Tuning a minibinder against serine hydrolase FSH

The target is serine hydrolase FSH: MAPLRFLCLHGLGSNADIFKSQLGPLITELERDNSAEFIFVDGPVAQPAGPGIAGVYDGPYLGYFRCDQLPPAHDSIAAAFHLIDGIVEDEGPFDGVLGFSHGATLATAFLLHHTATRPHDPPWGPFRCAVFIAGLAPFEESGRRIRAVERGAVFKLPSVHVAGQEDEVFEESLNLYRLCERDGAALVVHEKGHLVPRERVDLMAVARAIRGLESKIVMI

The starting minibinder is: LSEAFKRALEKAREAFKKALKEGDEEEIAKANLRFLQLSLLARVFEIDDLDELEDAFEDFAEEFGLDPDDEDVKKLFEATKRYARLWAKRR

In silico complex, binder last:
Amino acid sequence: MAPLRFLCLHGLGSNADIFKSQLGPLITELERDNSAEFIFVDGPVAQPAGPGIAGVYDGPYLGYFRCDQLPPAHDSIAAAFHLIDGIVEDEGPFDGVLGFSHGATLATAFLLHHTATRPHDPPWGPFRCAVFIAGLAPFEESGRRIRAVERGAVFKLPSVHVAGQEDEVFEESLNLYRLCERDGAALVVHEKGHLVPRERVDLMAVARAIRGLESKIVMI
Amino acid sequence: LSEAFKRALEKAREAFKKALKEGDEEEIAKANLRFLQLSLLARVFEIDDLDELEDAFEDFAEEFGLDPDDEDVKKLFEATKRYARLWAKRR
């Protein structure tokens, strides 16, 4: 059985190498049984180091789109969409997208954009599942993130959501979880903050949830 | 085909039937497009040789009564071809 291929999108003020390091234990666990493989891409925008990055990881420190206003400037986020389109063409196909924080905002924004602009493409677009770690919904024109209480479930693809109880964005991650169809969504809650979990019990719960995506994917 | 895909196709078929009975013109068009998308993907997924895609599209159009000059049909075939080429790289 071929592994699930994920395109991985890092947090703000991070980079591909940093994110690969942060995911290291999870990558090791999922590669051990050939469950998943992970492809990383740098954001094109220079940023200050993100929370927990400065002093721990060397630069460069990057983002996918400029975050100097809310909602992000249209040209900046459109360029990020073109980056994803190019990677799918050059390095795809992917089974899923995996986003951390800022990267989850990009992933979810891309999913909405793709559905709106390409109705003749498969209904899942280029990604048939998603993993959101400290996940964040995309912004609407007001600069507010879209709300599940207003929209219900707008993301139909199977998903895994990882949320930290001590994370300042915990409630926003639950909002994204609720924006995804319940039957296909799995939630893993850990006791820590805005990070990729490394404790074995949390790591194994996340790995189990990701393995569970294979049976939920609509194609292949 | 996966069981998830089979369920999605059946759900799309039922949604199209419901739209024909109860929906307005826009709802019918959306449900039809979704059903056509999944029906075409099911067919294309079984093709090993991409040179046969155009014949498969012609057969599909004839079977489903589609006008190959219709813009939505053309867009459907082009989108499906792009995804078939992309997924062929996996093989």
């Amino acid at each position: 059985m071929a592994p699930l291929r994920f395109l991985c999108l890092h947090g703000l003020g991070s980079n591909a190498d940093i994110f690969k390091s942060q995911l290291g234990p999870l990558i090791t666990e999922l590669e051990r049984d050939n469950s998943a493989e992970f492809i990383f891409v740098d954001g094109p925008v220079a940023q200050p180091a993100g929370p927990g990055i400065a002093g721990v990881y060397d630069g460069p420190y990057l983002g996918y789109f400029r975050c100097d206003q809310l909602p992000p400037a249209h040209d900046s986020i459109a360029a990020a969409f073109h980056l994803i389109d190019g990677i799918v063409e050059d390095e795809g196909p992917f089974d899923g997208v995996l986003g951390f924080s800022h990267g989850a905002t990009l992933a979810t924004a891309f999913l909405l954009h793709h559905t709106a602009t390409r109705p003749h493409d498969p209904p899942w677009g280029p990604f048939r599942c998603a993993v959101f770690i400290a996940g964040l919904a995309p912004f609407e024109e007001s600069g507010r993130r879209i709300r599940a209480v207003e929209r219900g479930a707008v993301f139909k693809l199977p998903s895994v959501h990882v949320a930290g109880q001590e994370d300042e964005v915990f409630e926003e991650s639950l909002n994204l979880y609720r924006l995804c169809e319940r039957d296909g969504a799995a939630l893993v809650v850990h006791e820590k903050g805005h990070l990729v979990p490394r404790e074995r019990v949390d790591l194994m719960a996340v790995a189990r949830a990701i393995r569970g995506l294979e049976s939920k994917i609509v194609m292949i | 085909l996966s069981e998830a895909f089979k369920r999605a196709l059946e759900k799309a078929r039922e949604a199209f039937k419901k739209a024909l009975k109860e929906g307005d013109e826009e709802e019918i068009a959306k449900a039809n497009l979704r059903f056509l998308q999944l029906s075409l993907l099911a067919r294309v997924f079984e093709i090993d040789d991409l040179d046969e895609l155009e014949d498969a599209f012609e057969d599909f159009a004839e079977e489903f009564g589609l006008d190959p000059d219709d813009e939505d049909v053309k867009k459907l075939f082009e989108a499906t071809k792009r995804y078939a080429r992309l997924w062929a790289k996996r093989r």

Every structure and binding outcome here comes from computation rather than experiment.

Once Q37I is adopted, the binder is predicted to bind more tightly. Q37, in its second helix, hydrogen-bonds to the backbone of the target's loop at P119, H120 and D121. Isoleucine instead rests against H120 and D121, while the binder's L1, F5 and L41 gain contact with the target's I220. Nonpolar packing seems to more than repay the lost bonds. This variant becomes the current lead.

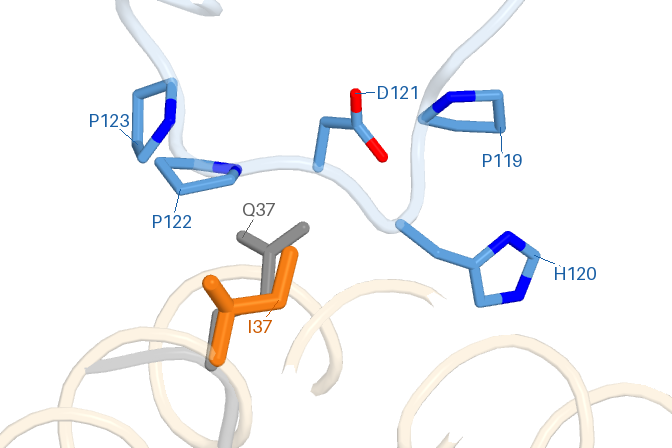
Q37I beside target residues P119 to P123, with the old side chain gray, the new one orange and the target blue. The close-ups each come from a single predicted structure, whose polar contacts are dashed; the text counts only contacts that most of the models share.

With L86I introduced, predicted affinity falls sharply. L86, in the binder's fourth helix, lies against the target's G92 and P93, and the variant cannot be placed reliably on the target. Isoleucine is just as greasy but branches closer to the backbone, so shape probably matters here.

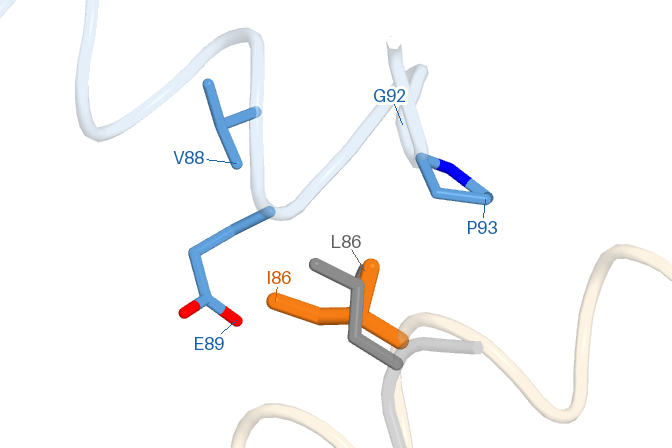
L86I near target residues V88, E89, G92 and P93.

Judged against the current lead, the R90D variant has a far looser predicted hold. R90, near the binder's C-terminus, forms a salt bridge with the target's D95, hydrogen-bonds to the P3 backbone and touches R5 and P93. Aspartate leaves no trustworthy binding arrangement, plausibly because it is short and would repel D95.

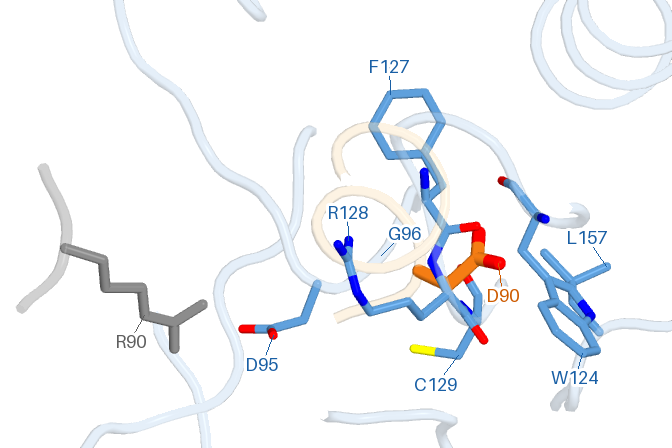
R90D laid onto the earlier design's pose, near target residues including D95 and R128.

With S2W in place, the binder is predicted to underperform the current lead badly. S2, at its N-terminus, touches the target's M219 and hydrogen-bonds to its backbone. Tryptophan makes no lasting contact, and the binder's L1 and Y83 leave the target's I220 for other partners. A small polar residue appears to fit better.

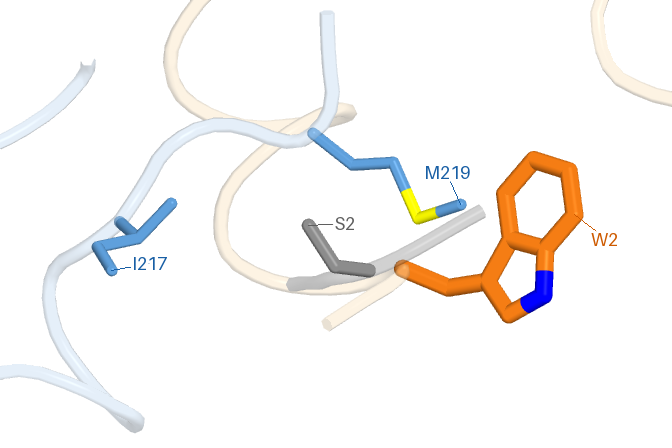
S2W beside target residues I217 and M219.

Once F5M is adopted, the binder is expected to bind about as before. F5, in the first helix, covers the target's V218, M219 and I220, whereas methionine reaches only V218. The binder's S2 also loses its hydrogen bond, but its K11 gains salt bridges to the target's E181 and D183, which may compensate. The lead keeps F5.

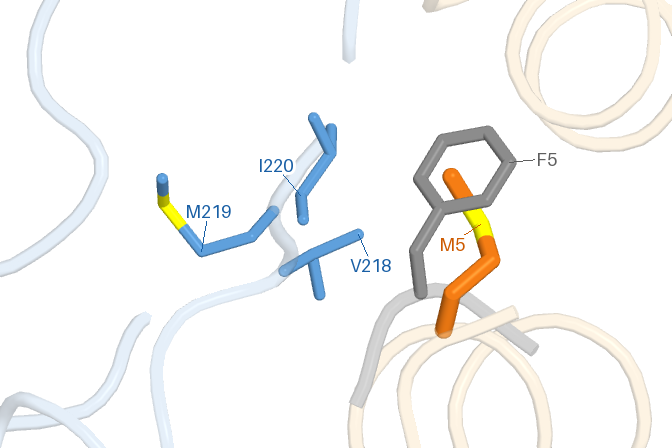
F5M beside target residues V218, M219 and I220.

With I37R and L41V introduced together, computed affinity drops steeply. In the lead, these second-helix residues meet the target's H120 and D121, and P122 and I220, respectively. The variant has no dependable placement. A long charged side chain at 37 or a shortened one at 41 could each spoil the packing, and their effects cannot be separated.

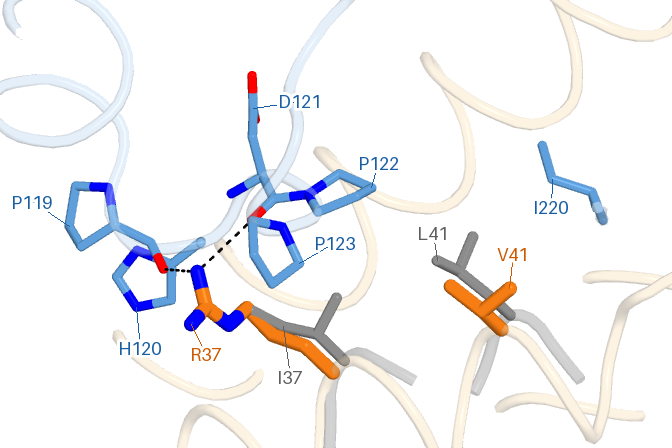
I37R and L41V with target residues P119 to P123 and I220.

Against the current lead, the L86R variant's modelled hold is looser. Arginine still touches the target's P93 but trades G92 for V88. Taken with L86I, this suggests that the spot favors leucine's particular shape, which neither replacement reproduces.

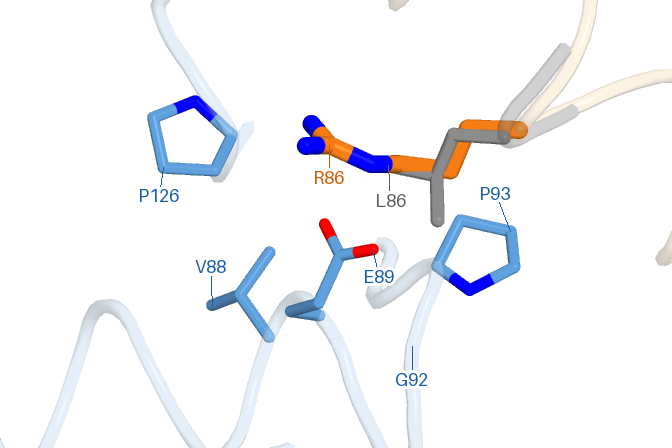
L86R among target residues V88, E89, G92, P93 and P126.

With F45L and R82K in place, the binder is predicted to fall far short of the lead. Leucine at loop position 45 still touches the target's I220, though the binder's L1, L41 and Y83 no longer do. In the fourth helix, lysine loses R82's salt bridge to the target's D121 while staying near the like-charged R118. Either mutation could be responsible.

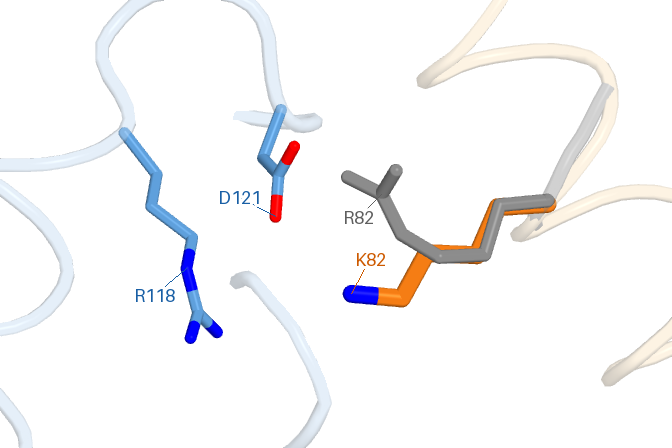
R82K beside target residues R118 and D121.

Once K75A is adopted, predicted binding is essentially unchanged. K75, in the binder's fourth helix, leans on the target's H120, and alanine does too. The lysine's length and charge apparently add little, and the lead stays as it is.

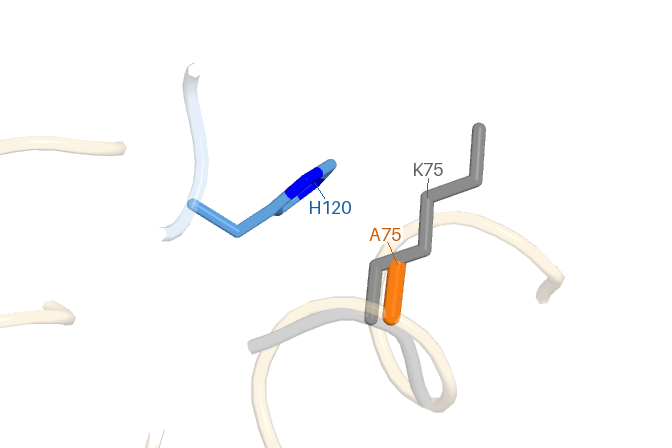
K75A beside the target's H120.

With K75H introduced, expected affinity falls. Histidine touches the target's H120 just as lysine and alanine do, so the contacts don't explain the drop. Perhaps a rigid ring fits less easily than a flexible chain or a methyl group.

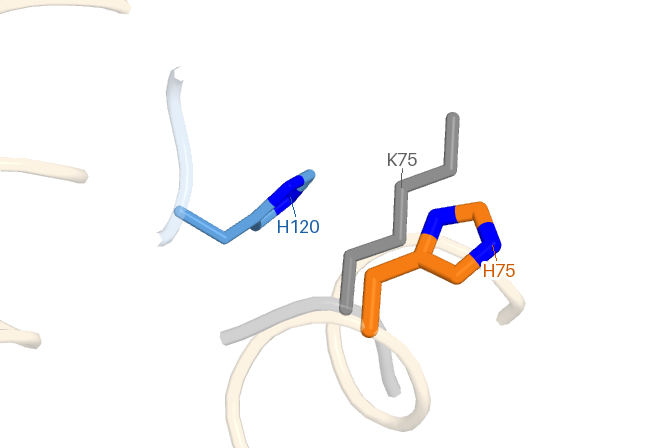
K75H beside the target's H120.

Compared with the current lead, the F5L variant's predicted hold is neither firmer nor looser. Like methionine, leucine keeps only the target's V218. Other contacts with I220 fade, while the binder's K11 pairs with the target's D183 and its Y83 hydrogen-bonds to D121. Position 5 seems to tolerate various sizeable nonpolar residues, and F5 stays.

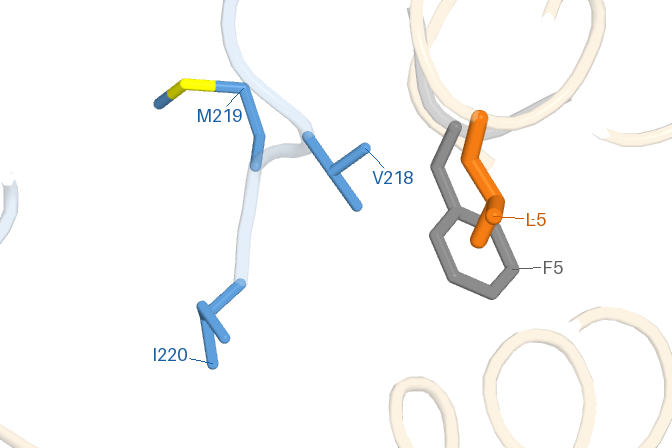
F5L beside target residues V218, M219 and I220.

With L33E and A79S in place, the binder does far worse than the lead in the prediction. The binder's L33 lies against the target's P119 and H120, and its A79 against H120 and D121. The variant finds no convincing position. Both mutations add polarity against the same loop, a likely problem, though neither is tested alone.

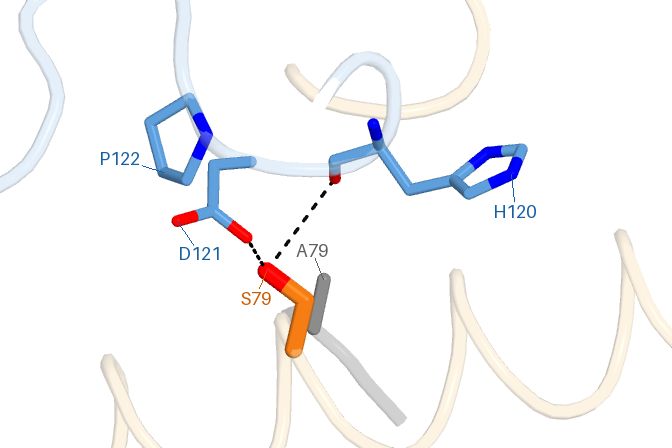
A79S beside target residues H120, D121 and P122.

Once A8M is adopted, the modelled binder grips more tightly. A8, in the first helix, only grazes the target's V218, while methionine reaches W124. Its flexible nonpolar chain suits an aromatic neighbor and presumably outweighs the contacts lost between the binder's L1 and F5 and the target's I220, and between I37 and the target's D121. This is now the current lead.

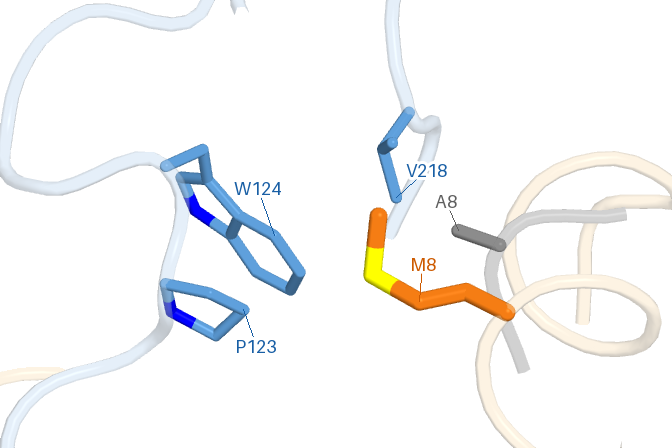
A8M near target residues P123, W124 and V218.

With N32K and K89R introduced, predicted affinity rises. Binder position 32, in the second helix, has no stable target contact either way. Late in the fourth helix, arginine keeps K89's hydrogen bond to the backbone of the target's E89, adds one to the G92 backbone and touches P93. The binder's M8 also reaches the target's V218, although R82 loses its salt bridge. Arginine's branched tip is well suited to backbone carbonyls, but the gain belongs to the pair, and both are carried forward.

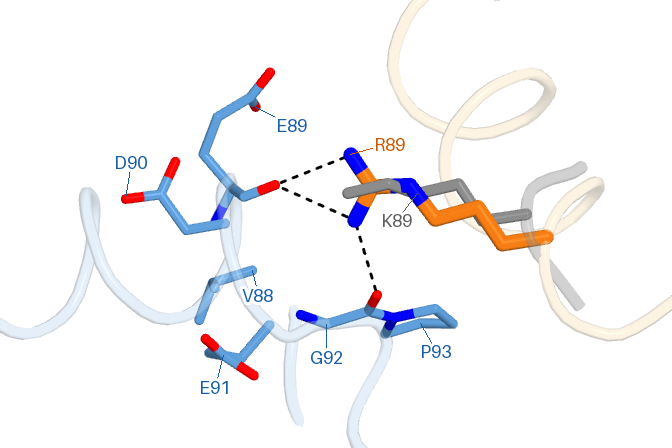
K89R beside target residues V88 to P93.

Judged against the current lead, the W87D variant has a firmer computed hold. W87, in the fourth helix, sits against the target's P93, F94 and R128, while aspartate makes no persistent contact. The binder's Y83 loses a hydrogen bond to the target's W124, but R82 regains its salt bridge to D121. The contacts only partly explain the gain; removing the bulky ring may let the helix settle better. W87D joins the lead.

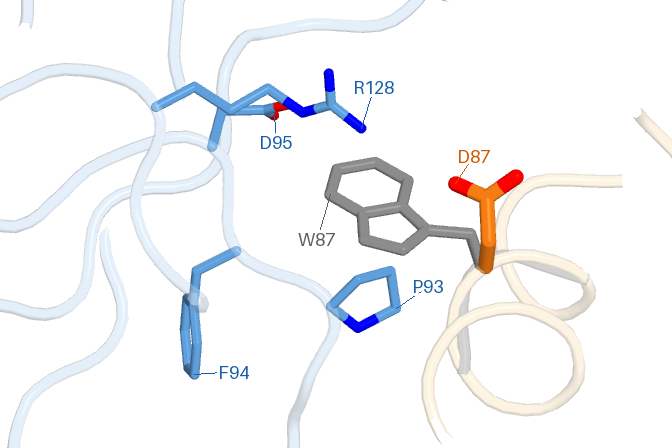
W87D near target residues P93, F94, D95 and R128.

With D72F in place, the binder is predicted to trail the lead by a wide margin. D72, in the fourth helix, hydrogen-bonds to the target's H120. Phenylalanine cannot make that bond and adds bulk, which may be why the variant has no credible docked position.

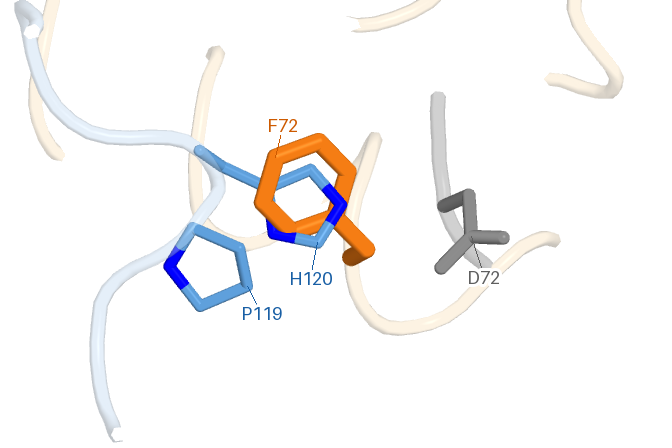
D72F laid onto the earlier design's pose, near target residues P119 and H120.

The best design overall carries A8M, N32K, Q37I, W87D and K89R. It is predicted to bind far better than the start, with a confidently modelled interface: LSEAFKRMLEKAREAFKKALKEGDEEEIAKAKLRFLILSLLARVFEIDDLDELEDAFEDFAEEFGLDPDDEDVKKLFEATKRYARLDARRR

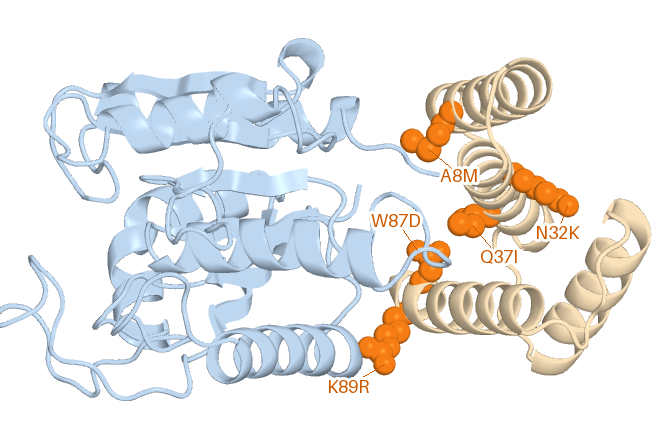
The final complex, with the target pale blue, the binder pale orange and side chains that differ from the start as orange spheres.

The predictions favor nonpolar cover for the target's P119 to W124 loop and its C-terminal V218 and I220. Isoleucine at binder position 37 and methionine at 8 each help, alongside L33, L38, L41, F45, A79 and Y83. Position 5 accepts phenylalanine, methionine or leucine, and 75 accepts lysine or alanine. Beside the target's G92 and P93, position 86 does best with leucine.

Around this packing, the predictions favor specific polar partners: the binder's S2 for the target's M219 backbone, D72 for H120, R82 for D121, R89 for the E89 and G92 backbone, and R90 for D95. The evidence for R82 and R89 comes from paired mutations.

They argue against bulky aromatics at 2 and 72, histidine at 75, isoleucine or arginine at 86 and aspartate at 90, as well as the pairs I37R with L41V, F45L with R82K, and L33E with A79S. Nor is every contact worth keeping: at 87, the predictions prefer an aspartate that stays clear of the target to a tryptophan that touches it.